# Reading an Interface Residue by Residue: A Two-Helix Minibinder on a Ricin B-Type Lectin Domain

## The target and the starting design

The target is a ricin B lectin domain-containing protein from Streptomyces, a member of a family best known for binding sugars. The sequence may cover only one domain of the full protein.

Target sequence: MVNKLGTRLARAAAALAVACGVGVTGATAAHADGGTAYGWQIGHDYIIGSHWSGGCLDDSNDFGLRTYECNQNSVDGGWQRWRVTNWSSGYGQLKNVNTGRCLDWSADFGLRTYDCNTPSFTNGYQKWALEFFTTSYGSTIQVVRNGINAPWNCLDESEYGVRGYPCNDPSKNSGYQSWWVDNAY

The binder is a minibinder of 67 residues, and two of its helices face the target.

Starting design: ILAQLLRLLEDMRFVNKRLEIEREEIDAAGASGSLSPAETRRARRKLRARRRKHERIDAFRLRRILA

Co-folded model of the target and the binder:
């Protein structure tokens, strides 16, 4: 597996160049065919996992928004499955397939799932960018940043649970703001 | 398929580097006396448990990619 990076990167780079200022996200040259390496694709489903807890972002009517053990049943049932239902300038609206609610952050309410709606997407509350960050020790990670800049908040998990928290390099370097995102298909 | 495998490998590399850095920090704190021997043992146990959890996550992701 390790020995096949060069040729696959050329094809991935071509596909990615269409979306938006992807040159920034190509820092690892690890870009290959796949939704997560190139940002959100409208209409696609994703699994979003925490490098802190090892859990998957999960929404349910019984427990609300949380991270919970990644498992095939919860992906298939929609609890751990996030659909991009709107897209603008690299930002995706992330709808939970089971509950029908969207990932949402605001200063007033913090991180939550809330009714998906166009004003909340347009105004930034339900906007999420998938961005690469190179850690101080050379690793490339993925950060999920909210569209509200007061200041920028990132999806974050720590002993305080999953939350929106100011994007900051120490938290990214330590893994609190590091997430993996796989296509759920 | 290949793009997903390459991303998984990079995430595995990240986790391995992160955990090694934390191990070094724990060892240094133990050596300096910032952590007691008991606290150092506890921190090492927690780190091993996190490594095992990440191994389960890597397997979960791999199974999905190959399905």

Every effect reported here rests on an interface score from a structure prediction model; the structures are computed too, and nothing has been measured.

In the starting model, helix 1 of the binder lies along a patch of the target containing H51, Y137, T140 and I141. Binder residue F14 sits in the middle of it, touching H51, T135, Y137, S139, I141, G175 and S178. Nearby, R7 and E10 hydrogen-bond to the backbone of T140, and D11 and V15 rest against H51. Further along, K17 and I21 touch Y137, while R18 reaches N173 and S174.

Helix 2 covers a second patch. Its R50, K53 and H54 meet the target's loop from H51 to G54, I57 and F60 supply nonpolar surface around C70, R61 forms a salt bridge with D182, and R64 reaches Q72 and A184. Each trial below changes the working design, meaning the best design so far, and is compared with it.

## Trial 1: D to S at position 27

The replacement is D to S at position 27, in helix 1. For this variant, we'd expect binding to be roughly on par with the working design's, so D27 stays. Neither the aspartate nor the serine makes a steady contact with the target. Losing a negative charge here probably matters little because the side chain has no partner, even though the modelled pose shifts somewhat.

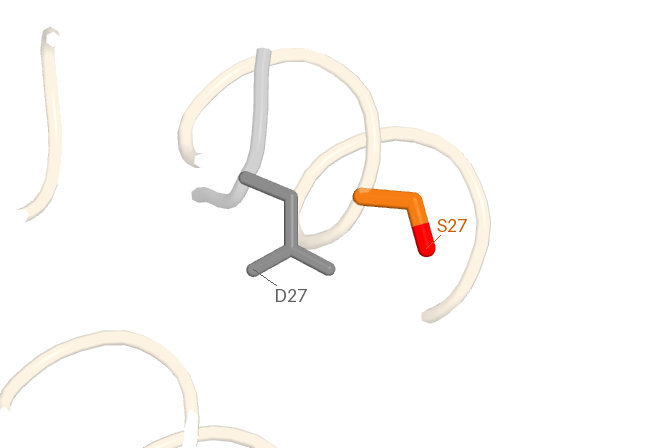
Close-up of D to S at position 27, with the old side chain in gray and the new one in orange; no target residue (blue in these close-ups) is near enough to be drawn. These views use one predicted model apiece and draw its polar contacts as dashes; a bond that most other predictions lack is treated as absent in the text.

## Trial 2: I to P at position 57

The replacement is I to P at position 57, in helix 2. In this variant, predicted recognition of the target is far poorer than in the working design, and I57 is kept. The isoleucine touches G54, C70 and W180 of the target; the proline holds none of them steadily. The pose moves, and neighboring H54 loses its hydrogen bond to the backbone of H51. Proline fits poorly inside a helix, so a disturbed helix 2 is a likely cause, alongside the lost nonpolar contact.

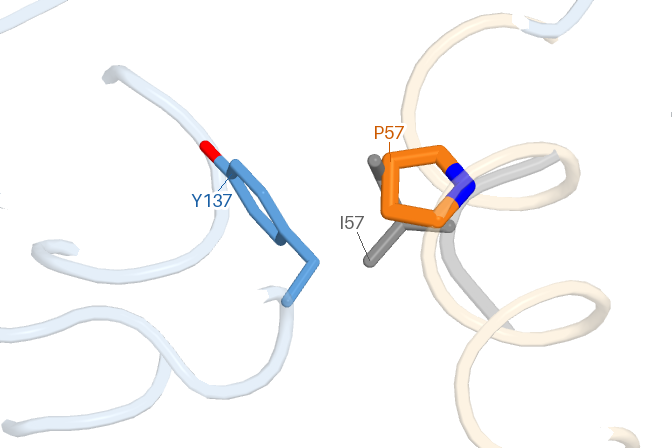
Close-up of I to P at position 57, the old binder laid onto the new pose, with target residue Y137 drawn.

## Trial 3: K to H at position 53

The replacement is K to H at position 53, in helix 2. By the model's reckoning, this variant is about as good a binder as the working design, which stays unchanged. The lysine hydrogen-bonds to the backbone of S53 and lies against S53 and G54. The histidine keeps that hydrogen bond and the contact with G54 as the pose shifts. Both side chains are polar and can hydrogen-bond, which may be why the exchange costs so little.

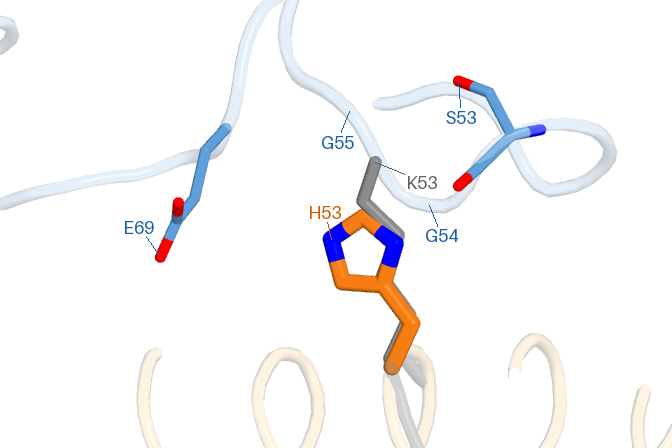
Close-up of K to H at position 53, the old binder laid onto the new pose, with target residues S53, G54, G55 and E69 drawn.

## Trial 4: D to F at position 11

The replacement is D to F at position 11, in helix 1. For this variant, we'd expect binding to be far weaker than the working design's, so D11 remains. The aspartate rests against H51. The phenylalanine still does, and adds I141 and W180, while H54 picks up S53. Against those gains, the pose shifts and R7 loses its hydrogen bond to the backbone of T140. More contact does not mean a better prediction here; the bulk of phenylalanine may push helix 1 out of a favorable position.

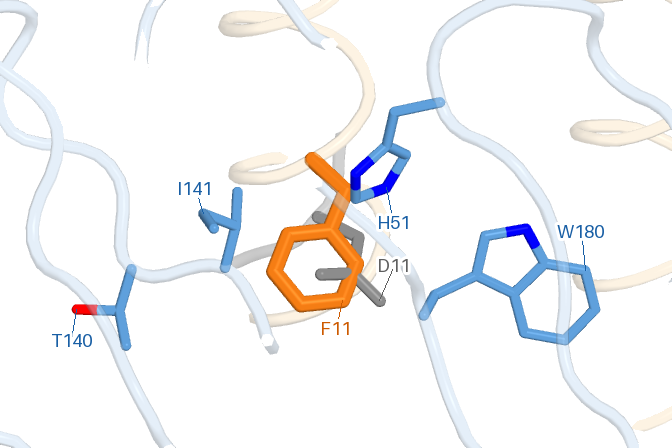
Close-up of D to F at position 11, with target residues H51, T140, I141 and W180 drawn.

## Trial 5: R to M at position 18

The replacement is R to M at position 18, in helix 1. In this variant, predicted recognition of the target is about equal to that of the working design, and R18 is retained. The arginine hydrogen-bonds to the backbone of N173 and touches S174. Methionine cannot make that hydrogen bond, but it keeps the contact with S174. The lost bond is probably worth little in this setting.

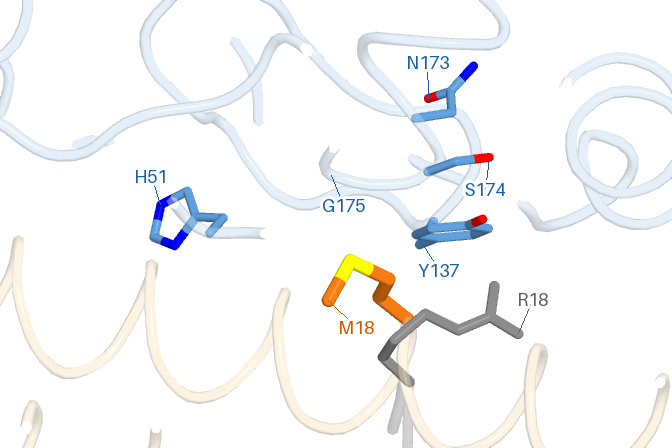
Close-up of R to M at position 18, with target residues H51, Y137, N173, S174 and G175 drawn.

## Trial 6: F to I at position 14

The replacement is F to I at position 14, in the middle of helix 1's contact surface. By the model's reckoning, this variant is a weaker binder than the working design, so F14 stays. The phenylalanine touches seven target residues; the isoleucine keeps only H51, S139 and I141. T135, Y137, G175 and S178 are lost. D11 gains W180 and H54 gains S53 in the shifted pose, without making up the difference. The smaller side chain, with no aromatic ring, likely fills this site less well.

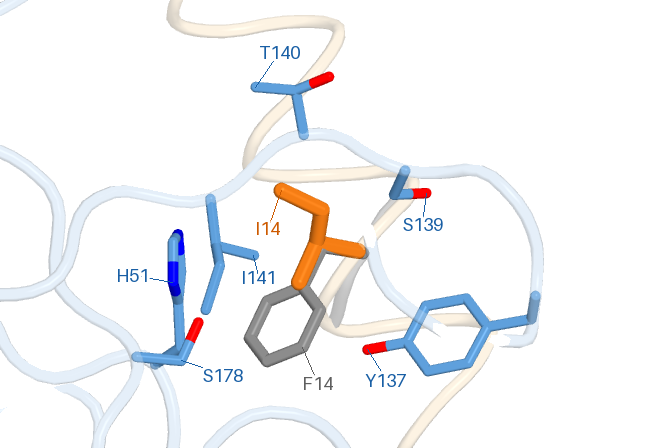
Close-up of F to I at position 14, the old binder laid onto the new pose, with target residues H51, Y137, S139, T140, I141 and S178 drawn.

## Trial 7: F to W at position 14

The replacement is F to W at the same position, 14. For this variant, we'd expect binding to be roughly on par with the working design's, and F14 is again kept. Tryptophan holds on to H51, T135, Y137, S139, I141 and S178, giving up only G175. Set beside the isoleucine variant, this suggests that a large aromatic side chain is what suits the site, and that it need not be phenylalanine.

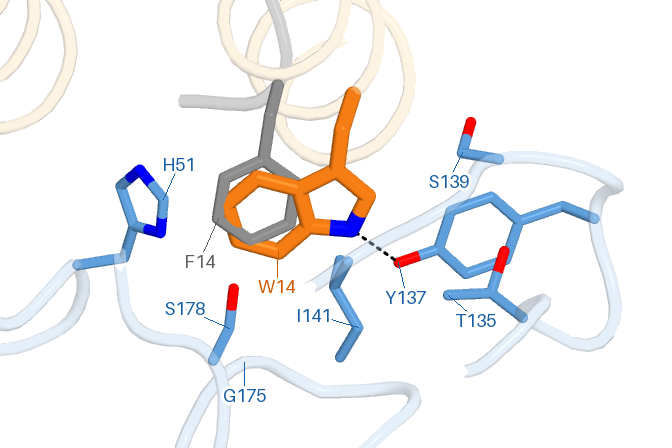
Close-up of F to W at position 14, with target residues H51, T135, Y137, S139, I141, G175 and S178 drawn.

## Trial 8: F to G at position 60

The replacement is F to G at position 60, in helix 2. In this variant, predicted recognition of the target is far poorer than in the working design, and F60 stays. The phenylalanine lies against C70 and N71. With glycine, the model no longer places the binder with confidence, so its new contacts cannot be read. Glycine removes the whole nonpolar side chain and also makes a helix more flexible; either could contribute.

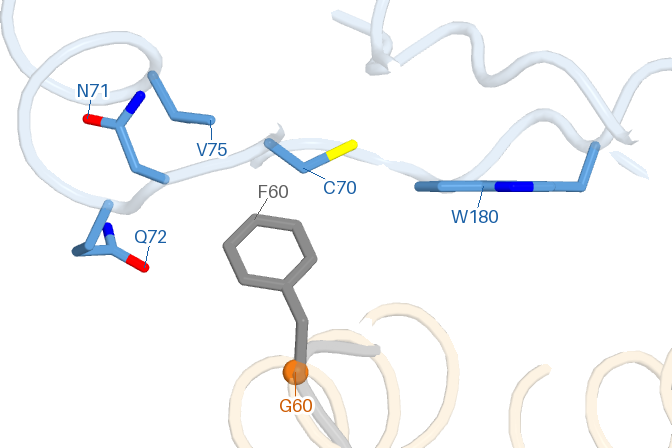
Close-up of F to G at position 60, the variant laid onto the earlier design's pose, with target residues C70, N71, Q72, V75 and W180 drawn.

## Trial 9: R to Q at position 61

The replacement is R to Q at position 61, in helix 2. By the model's reckoning, this variant is a weaker binder than the working design, so R61 is kept. The arginine touches W180 and forms a salt bridge with D182. Glutamine still touches W180 but, being uncharged, cannot form the salt bridge. The shifted pose brings H54 to S53 and R56 to E69, yet the prediction still falls, probably because a negative charge on the target has lost its partner.

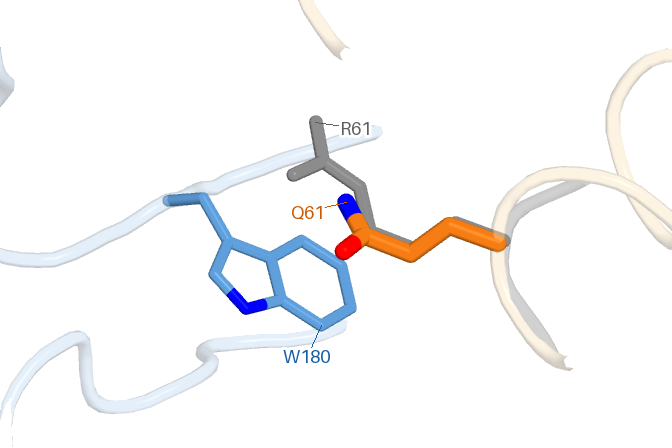
Close-up of R to Q at position 61, the old binder laid onto the new pose, with target residue W180 drawn.

## Trial 10: L to H at position 6

The replacement is L to H at position 6, near the start of helix 1. For this variant, we'd expect binding to be about on par with the working design's, and L6 stays. The leucine only grazes A32, and the histidine has no steady contact at all. E10 loses its hydrogen bond to the backbone of T140 as the pose shifts, with no clear penalty. Position 6 appears to lie at the margin of the interface.

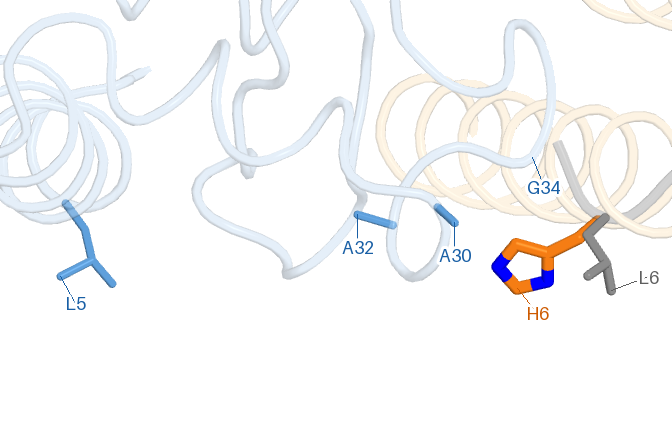
Close-up of L to H at position 6, with target residues L5, A30, A32 and G34 drawn.

## Trial 11: R to P at position 13

The replacement is R to P at position 13, in helix 1. In this variant, predicted recognition of the target is about equal to that of the working design, which is left as it was. The arginine has only slight contact with G138 and S139, and the proline has none that is steady. In the shifted pose F14 loses H51, while Q4 gains D182 and a hydrogen bond to the backbone of N183. These losses and gains may offset each other.

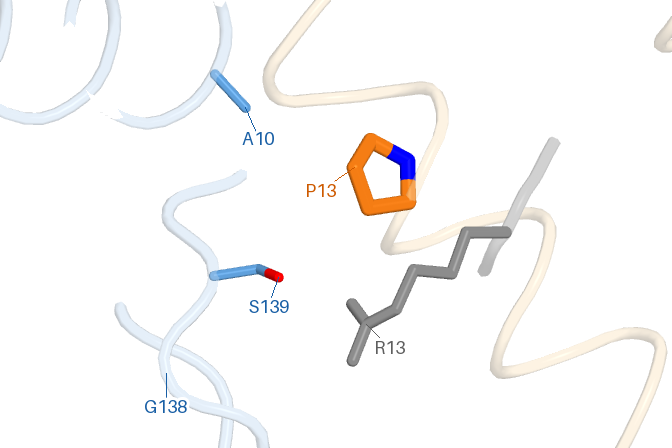
Close-up of R to P at position 13, with target residues A10, G138 and S139 drawn.

## Trial 12: R to W at position 64

The replacement is R to W at position 64, in helix 2. By the model's reckoning, this variant is about as good a binder as the working design, and R64 is retained. The arginine touches I47 and A184 and hydrogen-bonds to Q72 and to the backbone of A184. Tryptophan gives up both hydrogen bonds, keeps I47 and A184, and adds V75. Elsewhere R7 gains F132 and E10 gains T140. Added nonpolar contact plausibly pays for the lost polar ones.

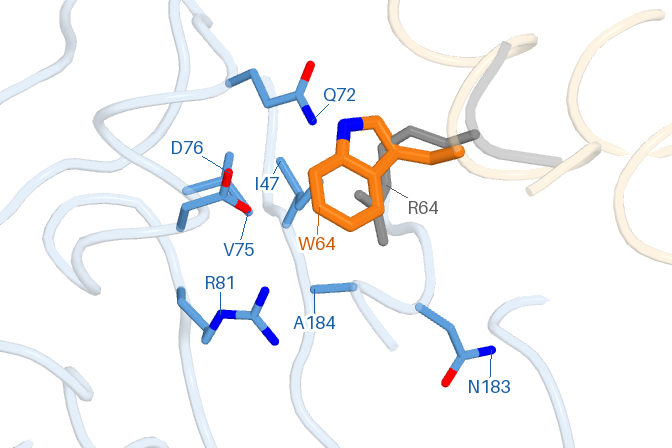
Close-up of R to W at position 64, the old binder laid onto the new pose, with target residues I47, Q72, V75, D76, R81, N183 and A184 drawn.

## Trial 13: K to P at position 17

The replacement is K to P at position 17, in helix 1. For this variant, we'd expect binding to be roughly on par with the working design's, so K17 stays. Both side chains touch Y137. The pose shifts: R18 gains G175 and a hydrogen bond to the backbone of H51, while F14 loses S139. Any strain from a proline in the helix may be balanced by such changes.

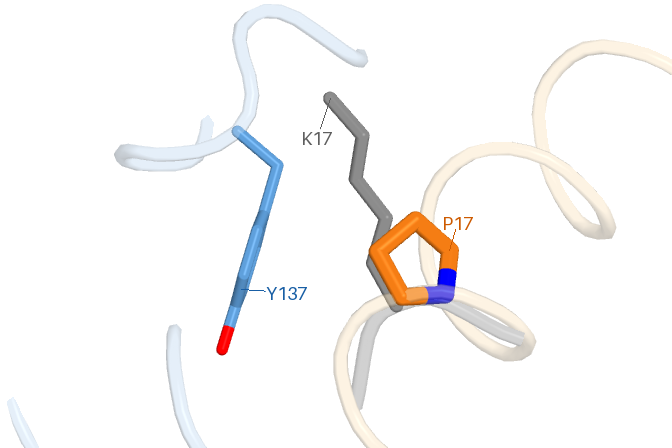
Close-up of K to P at position 17, the old binder laid onto the new pose, with target residue Y137 drawn.

## Trial 14: K to L at position 17

The replacement is K to L at the same position, 17. In this variant, predicted recognition of the target is improved over the working design, and L17 is carried forward. Leucine touches Y137, just as lysine and proline do, and H54 gains a hydrogen bond to the backbone of G54. Leucine offers the tyrosine ring a nonpolar surface and, unlike proline, suits a helix, which may explain why it alone brings a gain.

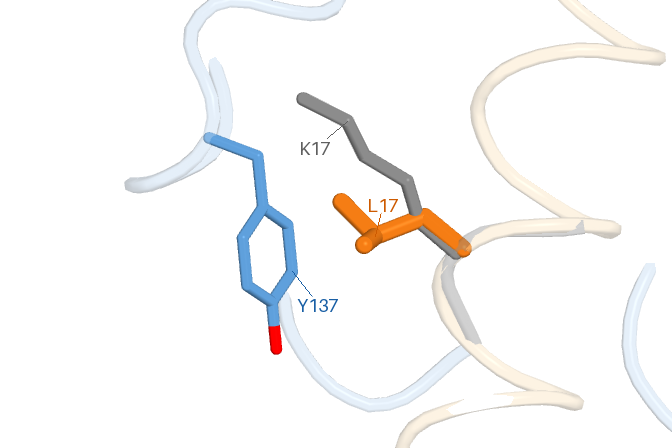
Close-up of K to L at position 17, the old binder laid onto the new pose, with target residue Y137 drawn.

## Trial 15: I to A at position 57

The replacement is I to A at position 57, now made with L17 in place. By the model's reckoning, this variant is a stronger binder than the working design, and A57 is carried forward. The isoleucine's contacts with G54, C70 and W180 shrink to a light touch on G54 and C70. Around it, K53 gains G54, H54 gains S53 and R56 gains E69. A small side chain may let its neighbors settle closer, and alanine, unlike proline, is at home in a helix.

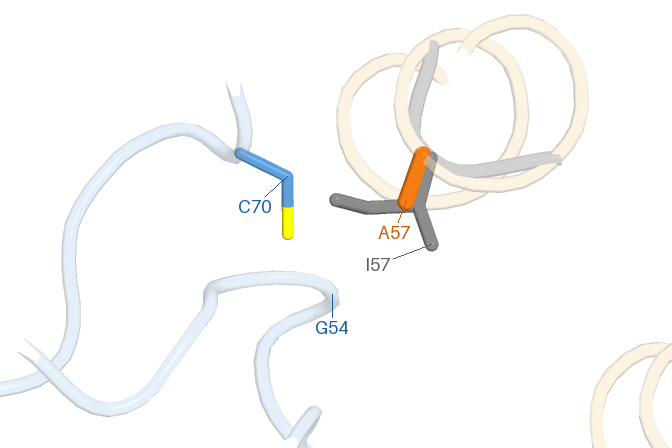
Close-up of I to A at position 57, the old binder laid onto the new pose, with target residues G54 and C70 drawn.

## Trial 16: L to I at position 6

The replacement is L to I at position 6, in helix 1. For this variant, we'd expect binding to be about on par with the working design's, and L6 stays. Neither side chain has a steady contact with the target, and E10 loses its contact with T140 in the shifted pose. As with histidine here, the identity of this residue seems to matter little.

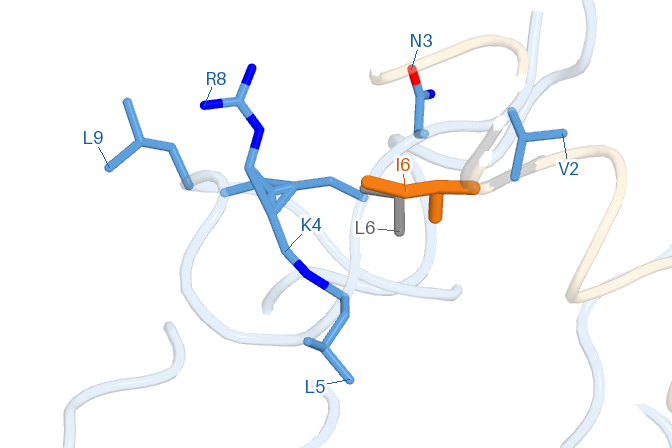
Close-up of L to I at position 6, with target residues V2, N3, K4, L5, R8 and L9 drawn.

## The final design

The overall best is the design carrying L17 and A57, predicted to bind far better than the starting design.

Final design: ILAQLLRLLEDMRFVNLRLEIEREEIDAAGASGSLSPAETRRARRKLRARRRKHERADAFRLRRILA

Its modelled interface is confident. F14 keeps its broad contact, R56 now forms a salt bridge with E69, and F60 reaches I47, Q72, V75 and W180 as well as C70 and N71.

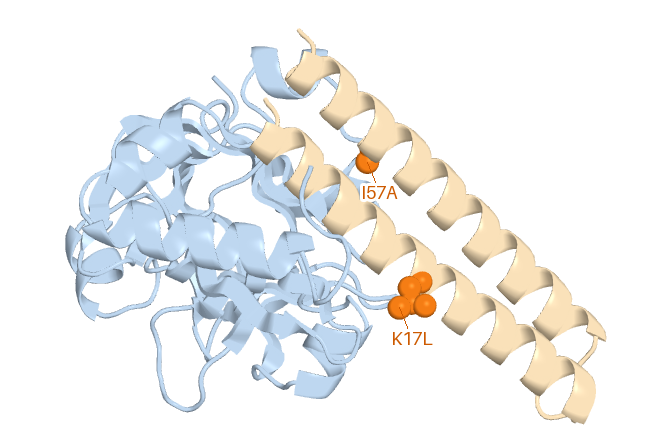
The whole final complex, target in pale blue and binder in pale orange, with the side chains that differ from the start shown as orange spheres.

## What this target wants from a binder

The predictions favor a large aromatic side chain at position 14, over the patch around H51, Y137 and I141: phenylalanine and tryptophan score alike, and isoleucine falls behind. They favor leucine at position 17, against Y137. In helix 2 they favor keeping phenylalanine at position 60, though only glycine was tried against it, and a positive charge at position 61, facing D182.

Position 57 does best with a small, helix-friendly residue: alanine improves on isoleucine, while proline is strongly disfavored. Position 11 is better left as aspartate than filled with phenylalanine, even though the larger residue touches more of the target.

Other positions look forgiving. Residues 6, 13, 18, 27, 53 and 64 each accepted the replacements tried with little predicted change, even where a hydrogen bond was lost. Proline calls for care rather than a ban, since it was tolerated at 13 and 17 but not at 57. The broader lesson is to judge a replacement by what happens to the whole interface, because counting the new side chain's own contacts would have misjudged both position 11 and position 57.